# A minibinder against Hexamita inflata hydroxyacylglutathione hydrolase

The surface that the binder covered on hydroxyacylglutathione hydrolase from Hexamita inflata consisted of a largely hydrophobic helical segment and neighbouring loops bearing aromatic and polar side chains. The binder was a 63-residue protein of three helices. Nothing was assayed: all structures and effects on binding were predicted by a model.

Target sequence: MPLIIQQFQFFKSFKENCYLAYDSEDKSCVVVDPGEESEKLLNEIIVNKLKLTHILITHAHLDHVFGYYNLKQAFPEAKIMLHENEIPIWNANTKCSTKMILKLIFGVKIHNDYLNIQKYLIKDKQVISIGKYNLEVLCTPGHTHGSVCFLERSEKIAFTGDTIFTDMLGNTKYPDANTQGNQEQLNQSVQLLKKEISGYIIYPGHRNYGDSTQVLQNKTE

Starting binder sequence: MRRSLSSSSRISRRERERAREALVAALPSMFGADPDEVEAFVDRVFDEDEDGEIPRAFLELIE

This is the structural model for those sequences.
Amino acid sequence: MPLIIQQFQFFKSFKENCYLAYDSEDKSCVVVDPGEESEKLLNEIIVNKLKLTHILITHAHLDHVFGYYNLKQAFPEAKIMLHENEIPIWNANTKCSTKMILKLIFGVKIHNDYLNIQKYLIKDKQVISIGKYNLEVLCTPGHTHGSVCFLERSEKIAFTGDTIFTDMLGNTKYPDANTQGNQEQLNQSVQLLKKEISGYIIYPGHRNYGDSTQVLQNKTE
Amino acid sequence: MRRSLSSSSRISRRERERAREALVAALPSMFGADPDEVEAFVDRVFDEDEDGEIPRAFLELIE
């Protein structure tokens, strides 16, 4: 029985990718980067009788985390997991300018428990199970200081957030010290990914999922 | 410049541009977004907001 991966796309203008991943036999599931509150996502979990165990965050930019609340309300035992270096960005999402943009442009607000909700810190090489499948954490800083990828080695797939896409690298150019990227870190992380996920199918935080070969073949100076 | 008359206070061209610049600066840190995509998005939002409510509210926050 295969590992099933379903994509949900959020924030239409920015097209953030959320992934529902589950073991179709034992129904254990995770959600990667829940960008929006989605009744469609919730219904998919409920109708398929899935057991949501983890809400996995590749990095804490708002469009990858904003949908945490309705998942936690429906599945209170699900663990929100992110790298400790993402906590400053998680917290900075409550600044006044961000709240105003959410309200005026998107018609939504950050929930009252956002800062205090229980979060679990992930570490490099930590393993998170989905039934018989295993997601291994690979720290890949650069887009953000605490960016990670989640690798399933048996199926040769990786959730890469905004570190790499199939056709380009993640953006490191931010005006804000709390969200500041680092190009040298990203370059080192890409070298690590060349070794670790060559030939994998990647599931990135934006754009299309697919073969990693193009983005990992790099001869630029 | 021609402005529509309304019951709300109007904003100047300079004020609108300051609001635009501030919003363009804020969105990349929220979404990790490409600056060119952010600028296009902000322009659509401001163009669709005929009464100028969004740039006015945003200026009041940052000033």

Binder helix 1 laid L23, L27 and M30 against target I101, and placed F31 among target F11, F14, D63 and F106. Helix 2 met target I105 through F41 and V45, while helix 3 covered target M100, I101 and L104. Each trial was made from, and compared with, the best design so far, called the reference.

## The loop after helix 1 and the patch around target F14

Trial 1 combined A33R and D47E and came out ahead in the prediction, so both edits entered the reference. In the binder loop, R33 kept the alanine's contact with target F14, while the backbone hydrogen bond to target N171 passed to binder G32. Binder S29 left target D176 and T179 and formed a backbone hydrogen bond to target Q180. Position 47, in helix 2, made no lasting contact with either side chain. The loop was therefore the likelier source of the gain, although neither edit was tested alone.

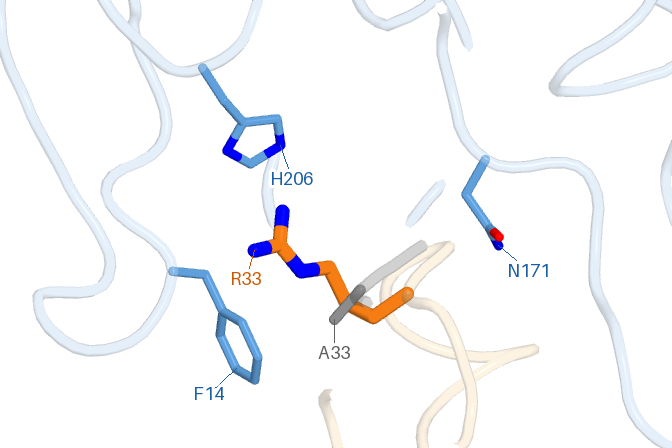
A33R near target F14, N171 and H206, with the old side chain in gray, the new one in orange and target residues in blue. In every panel, a dashed line is a polar contact in that particular model; the text follows the consensus of the predictions, so the two can differ.

In trial 2, F41H in helix 2 ranked far worse and was discarded. The phenylalanine had rested against target S13, F14, I105 and F106; with histidine, the binder could not be placed reliably. A smaller, more polar ring presumably bridged this mostly hydrophobic patch poorly in this sequence background.

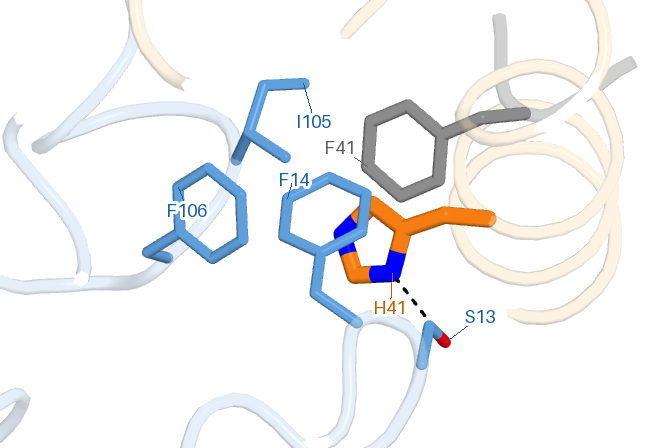
F41H beside target S13, F14, I105 and F106.

## Helices 1 and 3 against the hydrophobic face

Trial 3 introduced F31P at the end of helix 1, and computed binding went down sharply. F31 had been nested among target F11, F14, L62, D63 and F106, whereas the variant gave no trustworthy complex. Proline removes both the aromatic ring and the backbone amide hydrogen, so lost packing and a distorted helix were both plausible causes.

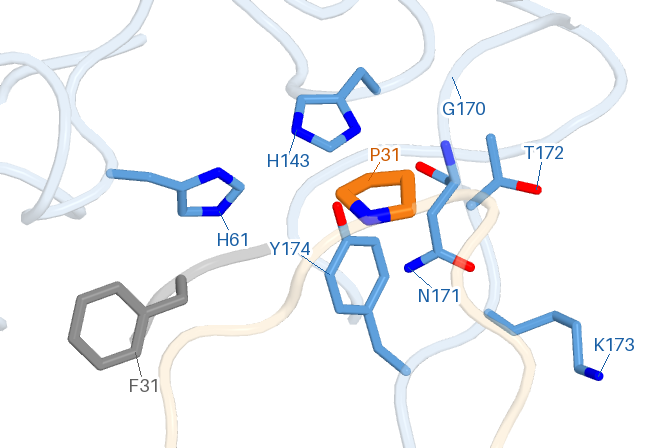
F31P laid onto the reference pose, with target H61, H143, N171 and Y174.

Trial 4, pairing A25S with F58Q, came out far behind in the prediction. In helix 1, A25 had only grazed target P175, while F58 in helix 3 had covered target S97, M100 and I101. No dependable binding mode emerged. A polar amide facing methionine and isoleucine seemed the greater liability, but the serine's share was unknown.

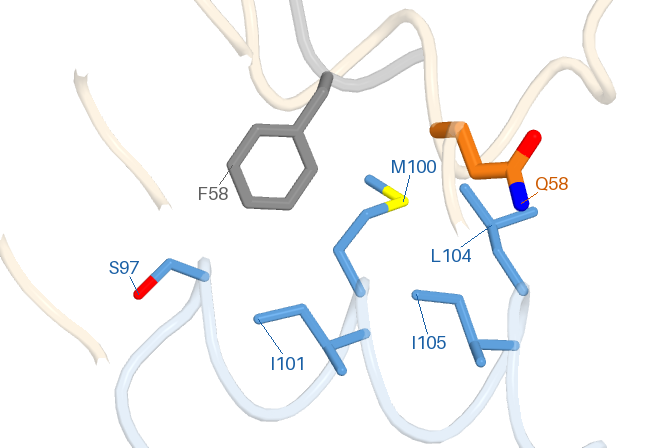
F58Q superimposed on the reference pose, near target S97, M100 and I101.

With F31K, trial 5 was predicted to bind far more weakly. The binder's position again became uncertain once the ring between target F11, F14 and F106 was gone. Lysine suits a helix, which suggested that backbone compatibility was not enough, and any attraction to target D63 apparently could not replace aromatic packing.

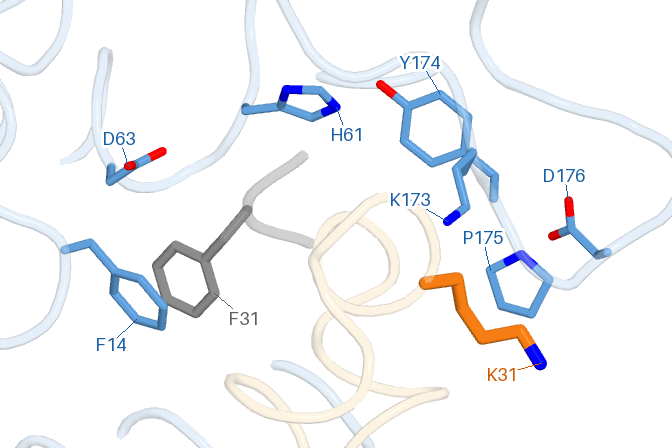
F31K overlaid on the reference pose, with target F14, H61, D63 and Y174.

Trial 6 made the edit F31Y and ranked worse. The tyrosine still reached target F11, D63 and F106 but lost F14 and L62. The binder shifted, gaining contacts that included P35 with target Y174, and giving up those with target P175 and Q180. The site seemed to accept a ring but to accommodate the added hydroxyl poorly.

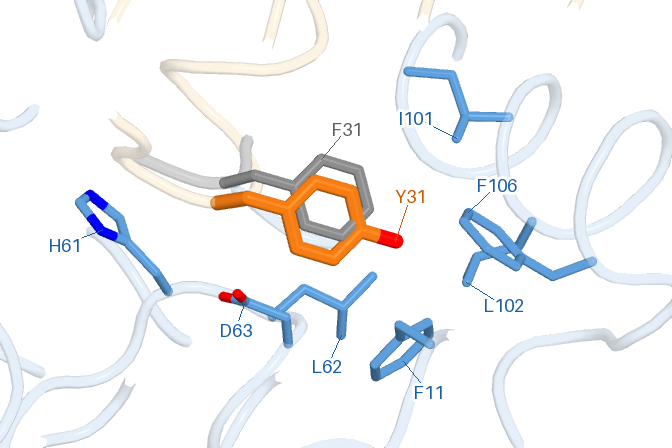
F31Y among target F11, L62, D63 and F106.

Computed binding went down in trial 7, which joined D34Y to F58Y. In the binder loop, D34 had formed a salt bridge with target K173; the uncharged Y34 leaned on target N171 instead. Binder Y58 kept target I101 but exchanged S97 and M100 for L104. Either the lost charge pair or the altered packing of helix 3 could have been responsible.

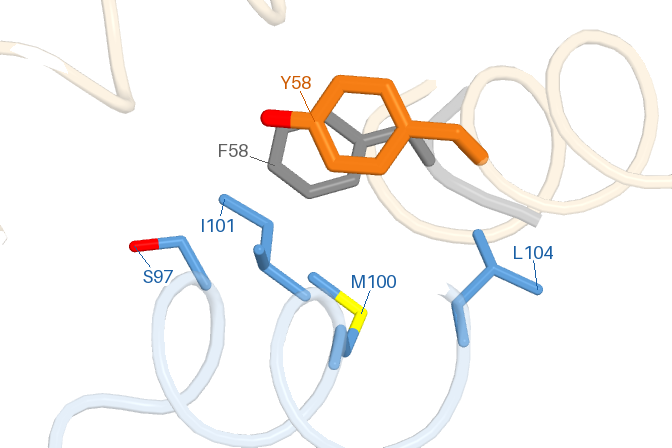
F58Y with target S97, M100, I101 and L104.

Trial 8 tested L27E, which was predicted to bind much more weakly. The helix 1 leucine had touched target I101, and the glutamate variant had no well-defined placement, probably because a carboxylate is costly to bury against a hydrocarbon surface. The design from trial 1 thus remained the reference.

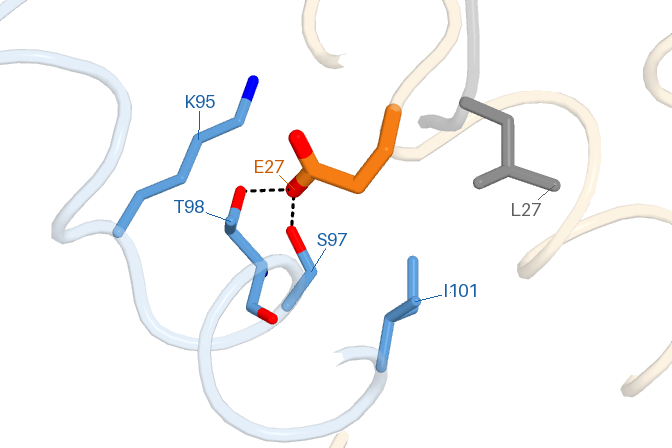
L27E near target K95, S97, T98 and I101.

## Helix 1 and the surrounding target loops

Trial 9 brought together A26H, P28L, S29T and F41H, and was predicted to bind far more tightly. All four edits were carried forward. Where A26 had scarcely reached target I101, H26 packed against it and hydrogen-bonded to target S97. Binder L28 and T29 preserved their predecessors' contacts with target P175 and Q180, respectively. H41 gave up target I105 and F106, but stayed against S13 and F14 and gained a hydrogen bond to S13.

Elsewhere, binder A25 settled onto target P175, the F31 backbone bonded to target H61, and R33 reached target H206, although L27 lost target I101 and F58 lost target S97. Because F41H alone had ranked far worse, its companions presumably either outweighed its cost or changed its setting. No single edit could be credited.

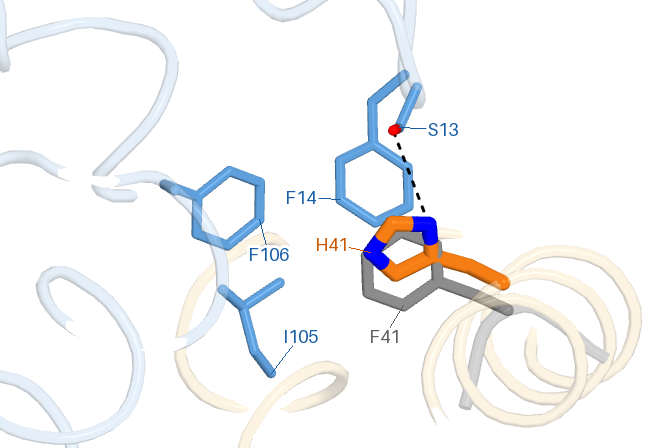
F41H in trial 9, with target S13, F14, I105 and F106.

In trial 10, A25Q with R33G fell far behind the new reference in the prediction. Q25 still lay against target P175, but G33 lost the arginine's contacts with target F14 and H206 and merely brushed Y174. Backbone hydrogen bonds from binder T29 to target Q180 and from binder F31 to target H61 also disappeared. A flexible glycine may have loosened the end of helix 1, though the glutamine could have contributed.

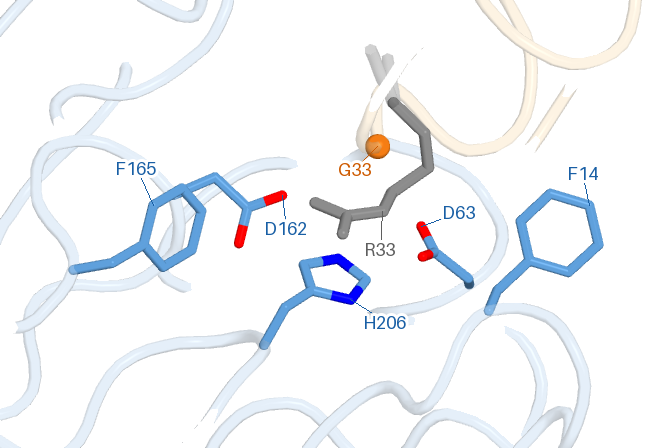
R33G with target F14, D63, D162, F165 and H206.

## Along the target helix bearing I101 and its borders

Trial 11 combined L27H and M30F in helix 1, ranked far worse and was not kept. H27 pressed against target F14 and I101, where the leucine had only skimmed I101 and F106. F30 retained the backbone hydrogen bond to target L62 and the contact with T98, but left I101 for target A92, N93 and K95. The rigid ring may not have fitted where methionine lay. New contacts, including a salt bridge from binder E37 to target R207, evidently did not compensate.

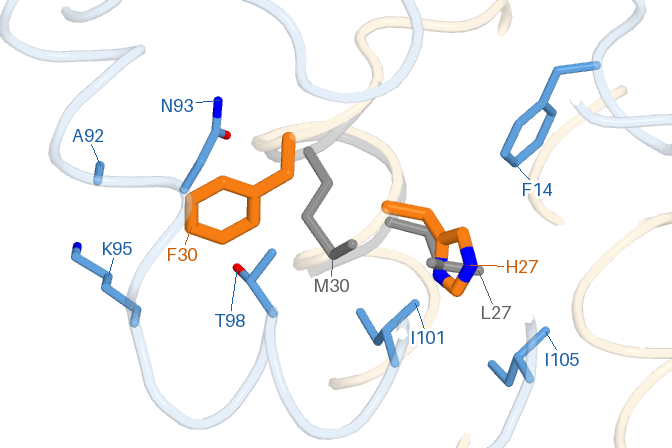
M30F and L27H with target F14, A92, N93, K95, T98 and I101.

Trial 12 made the single edit F58M, and computed binding went up, giving a new reference. In helix 3, M58 held target I101 but lost the phenylalanine's contact with M100. Meanwhile, binder L27 gained target F106, M30 gained target L102, and E53 gained target L104. A flexible side chain that remained nonpolar may have let the neighbouring parts of the binder seat more closely.

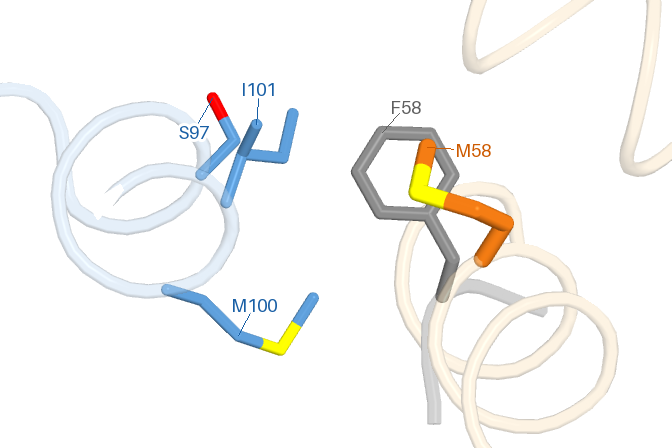
F58M beside target S97, M100 and I101.

M30L, in trial 13, came out behind in the prediction and was dropped. Leucine kept the backbone bond to target L62 and touched L62 and T98, but lacked methionine's contacts with target I101 and L102. Binder H26 switched its hydrogen bond from target S97 to T98, and T29 lost its bond to target Q180. The shorter, branched side chain probably lacked the necessary reach.

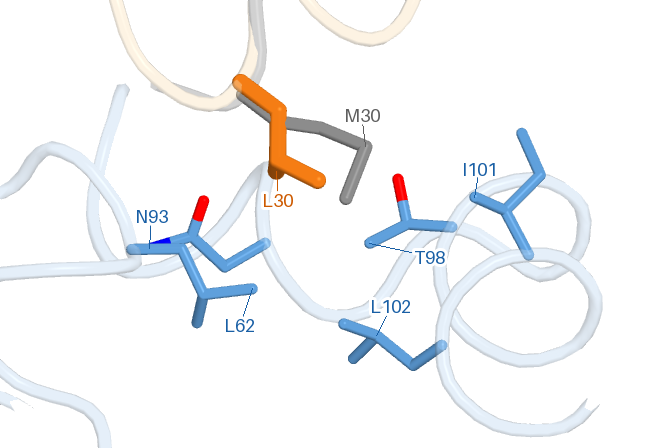
M30L among target L62, T98, I101 and L102.

Trial 14 paired A25L with L27Y and was predicted to bind more weakly, leaving the reference unchanged. L25 touched target P175 as alanine had. Y27 added target F14 and I105 to the existing contact with F106, while binder M30 lost target L102. Crowding was possible, but the contacts did not clearly explain the decline.

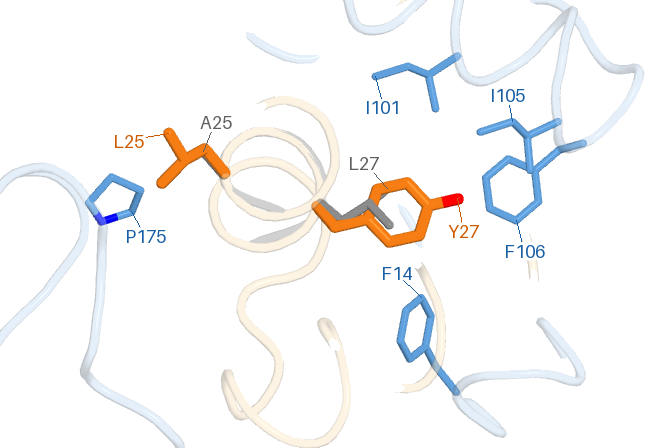
L27Y and A25L with target F14, I105, F106 and P175.

In trial 15, R33D and H41V together sent computed binding steeply down. D33 kept target F14 but lost H206 and the backbone hydrogen bond to target N171. V41 remained against target S13 and F14 but could not form the histidine's hydrogen bond. Repulsion between the new aspartate and target D63 or D162 may have added to these losses, though the two edits were not separated.

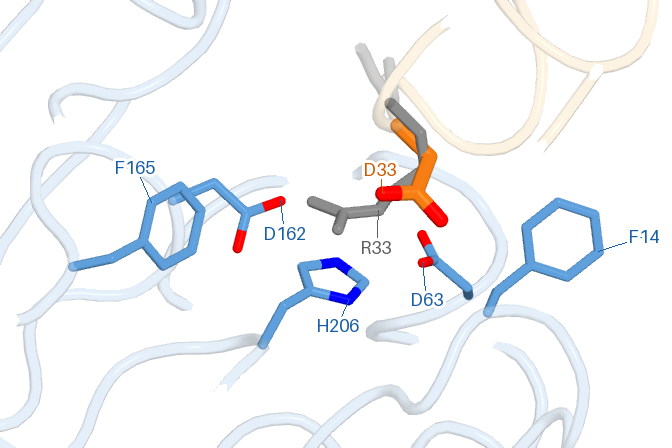
R33D near target F14, D63, D162 and H206.

## The interface as a whole

The best design was that of trial 12, which ranked far better than the start and had a confidently predicted interface. It carried A26H, P28L, S29T, A33R, F41H, D47E and F58M.

Final binder sequence: MRRSLSSSSRISRRERERAREALVAHLLTMFGRDPDEVEAHVDRVFEEDEDGEIPRAMLELIE

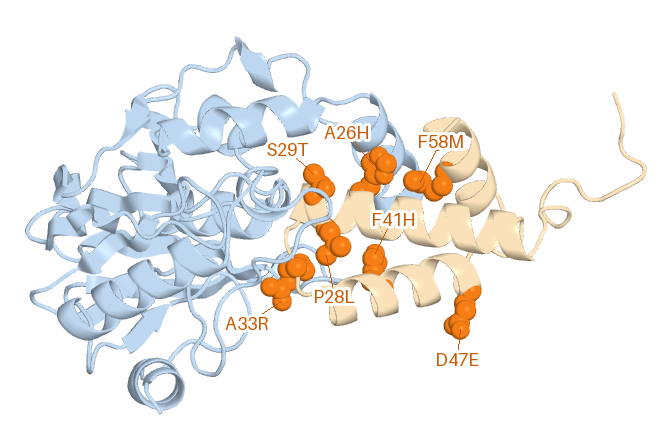
The whole final complex, with the target in pale blue, the binder in pale orange and side chains that differ from the start as orange spheres.

The predictions favored a hydrophobic centre at the end of binder helix 1. Phenylalanine at 31, among target F11, F14, L62 and F106, outranked proline, lysine and even tyrosine. Methionine at 30, reaching target I101 and L102, outranked leucine. Beside this centre, they favored leucine at binder position 27 and a flexible, nonpolar methionine at 58, against target I101.

Around the edge, the favored binder offered hydrogen bonds: H26 to target S97, H41 to target S13, and backbone groups to target H61, L62, N171 and Q180. It also set R33 against target F14 and H206, and retained D34. Support for these side chains came from combined edits, and histidine at 41 was favored only alongside the helix 1 edits.

The predictions argued against placing a charge at binder position 27 or 31. Less directly, since the edits came in pairs, they disfavored rings at 27 or 30, polar groups at 58, glycine or aspartate at 33, and tyrosine at 34. Added contacts at the margins did not raise computed binding when the packing around binder M30 and F31 was disturbed.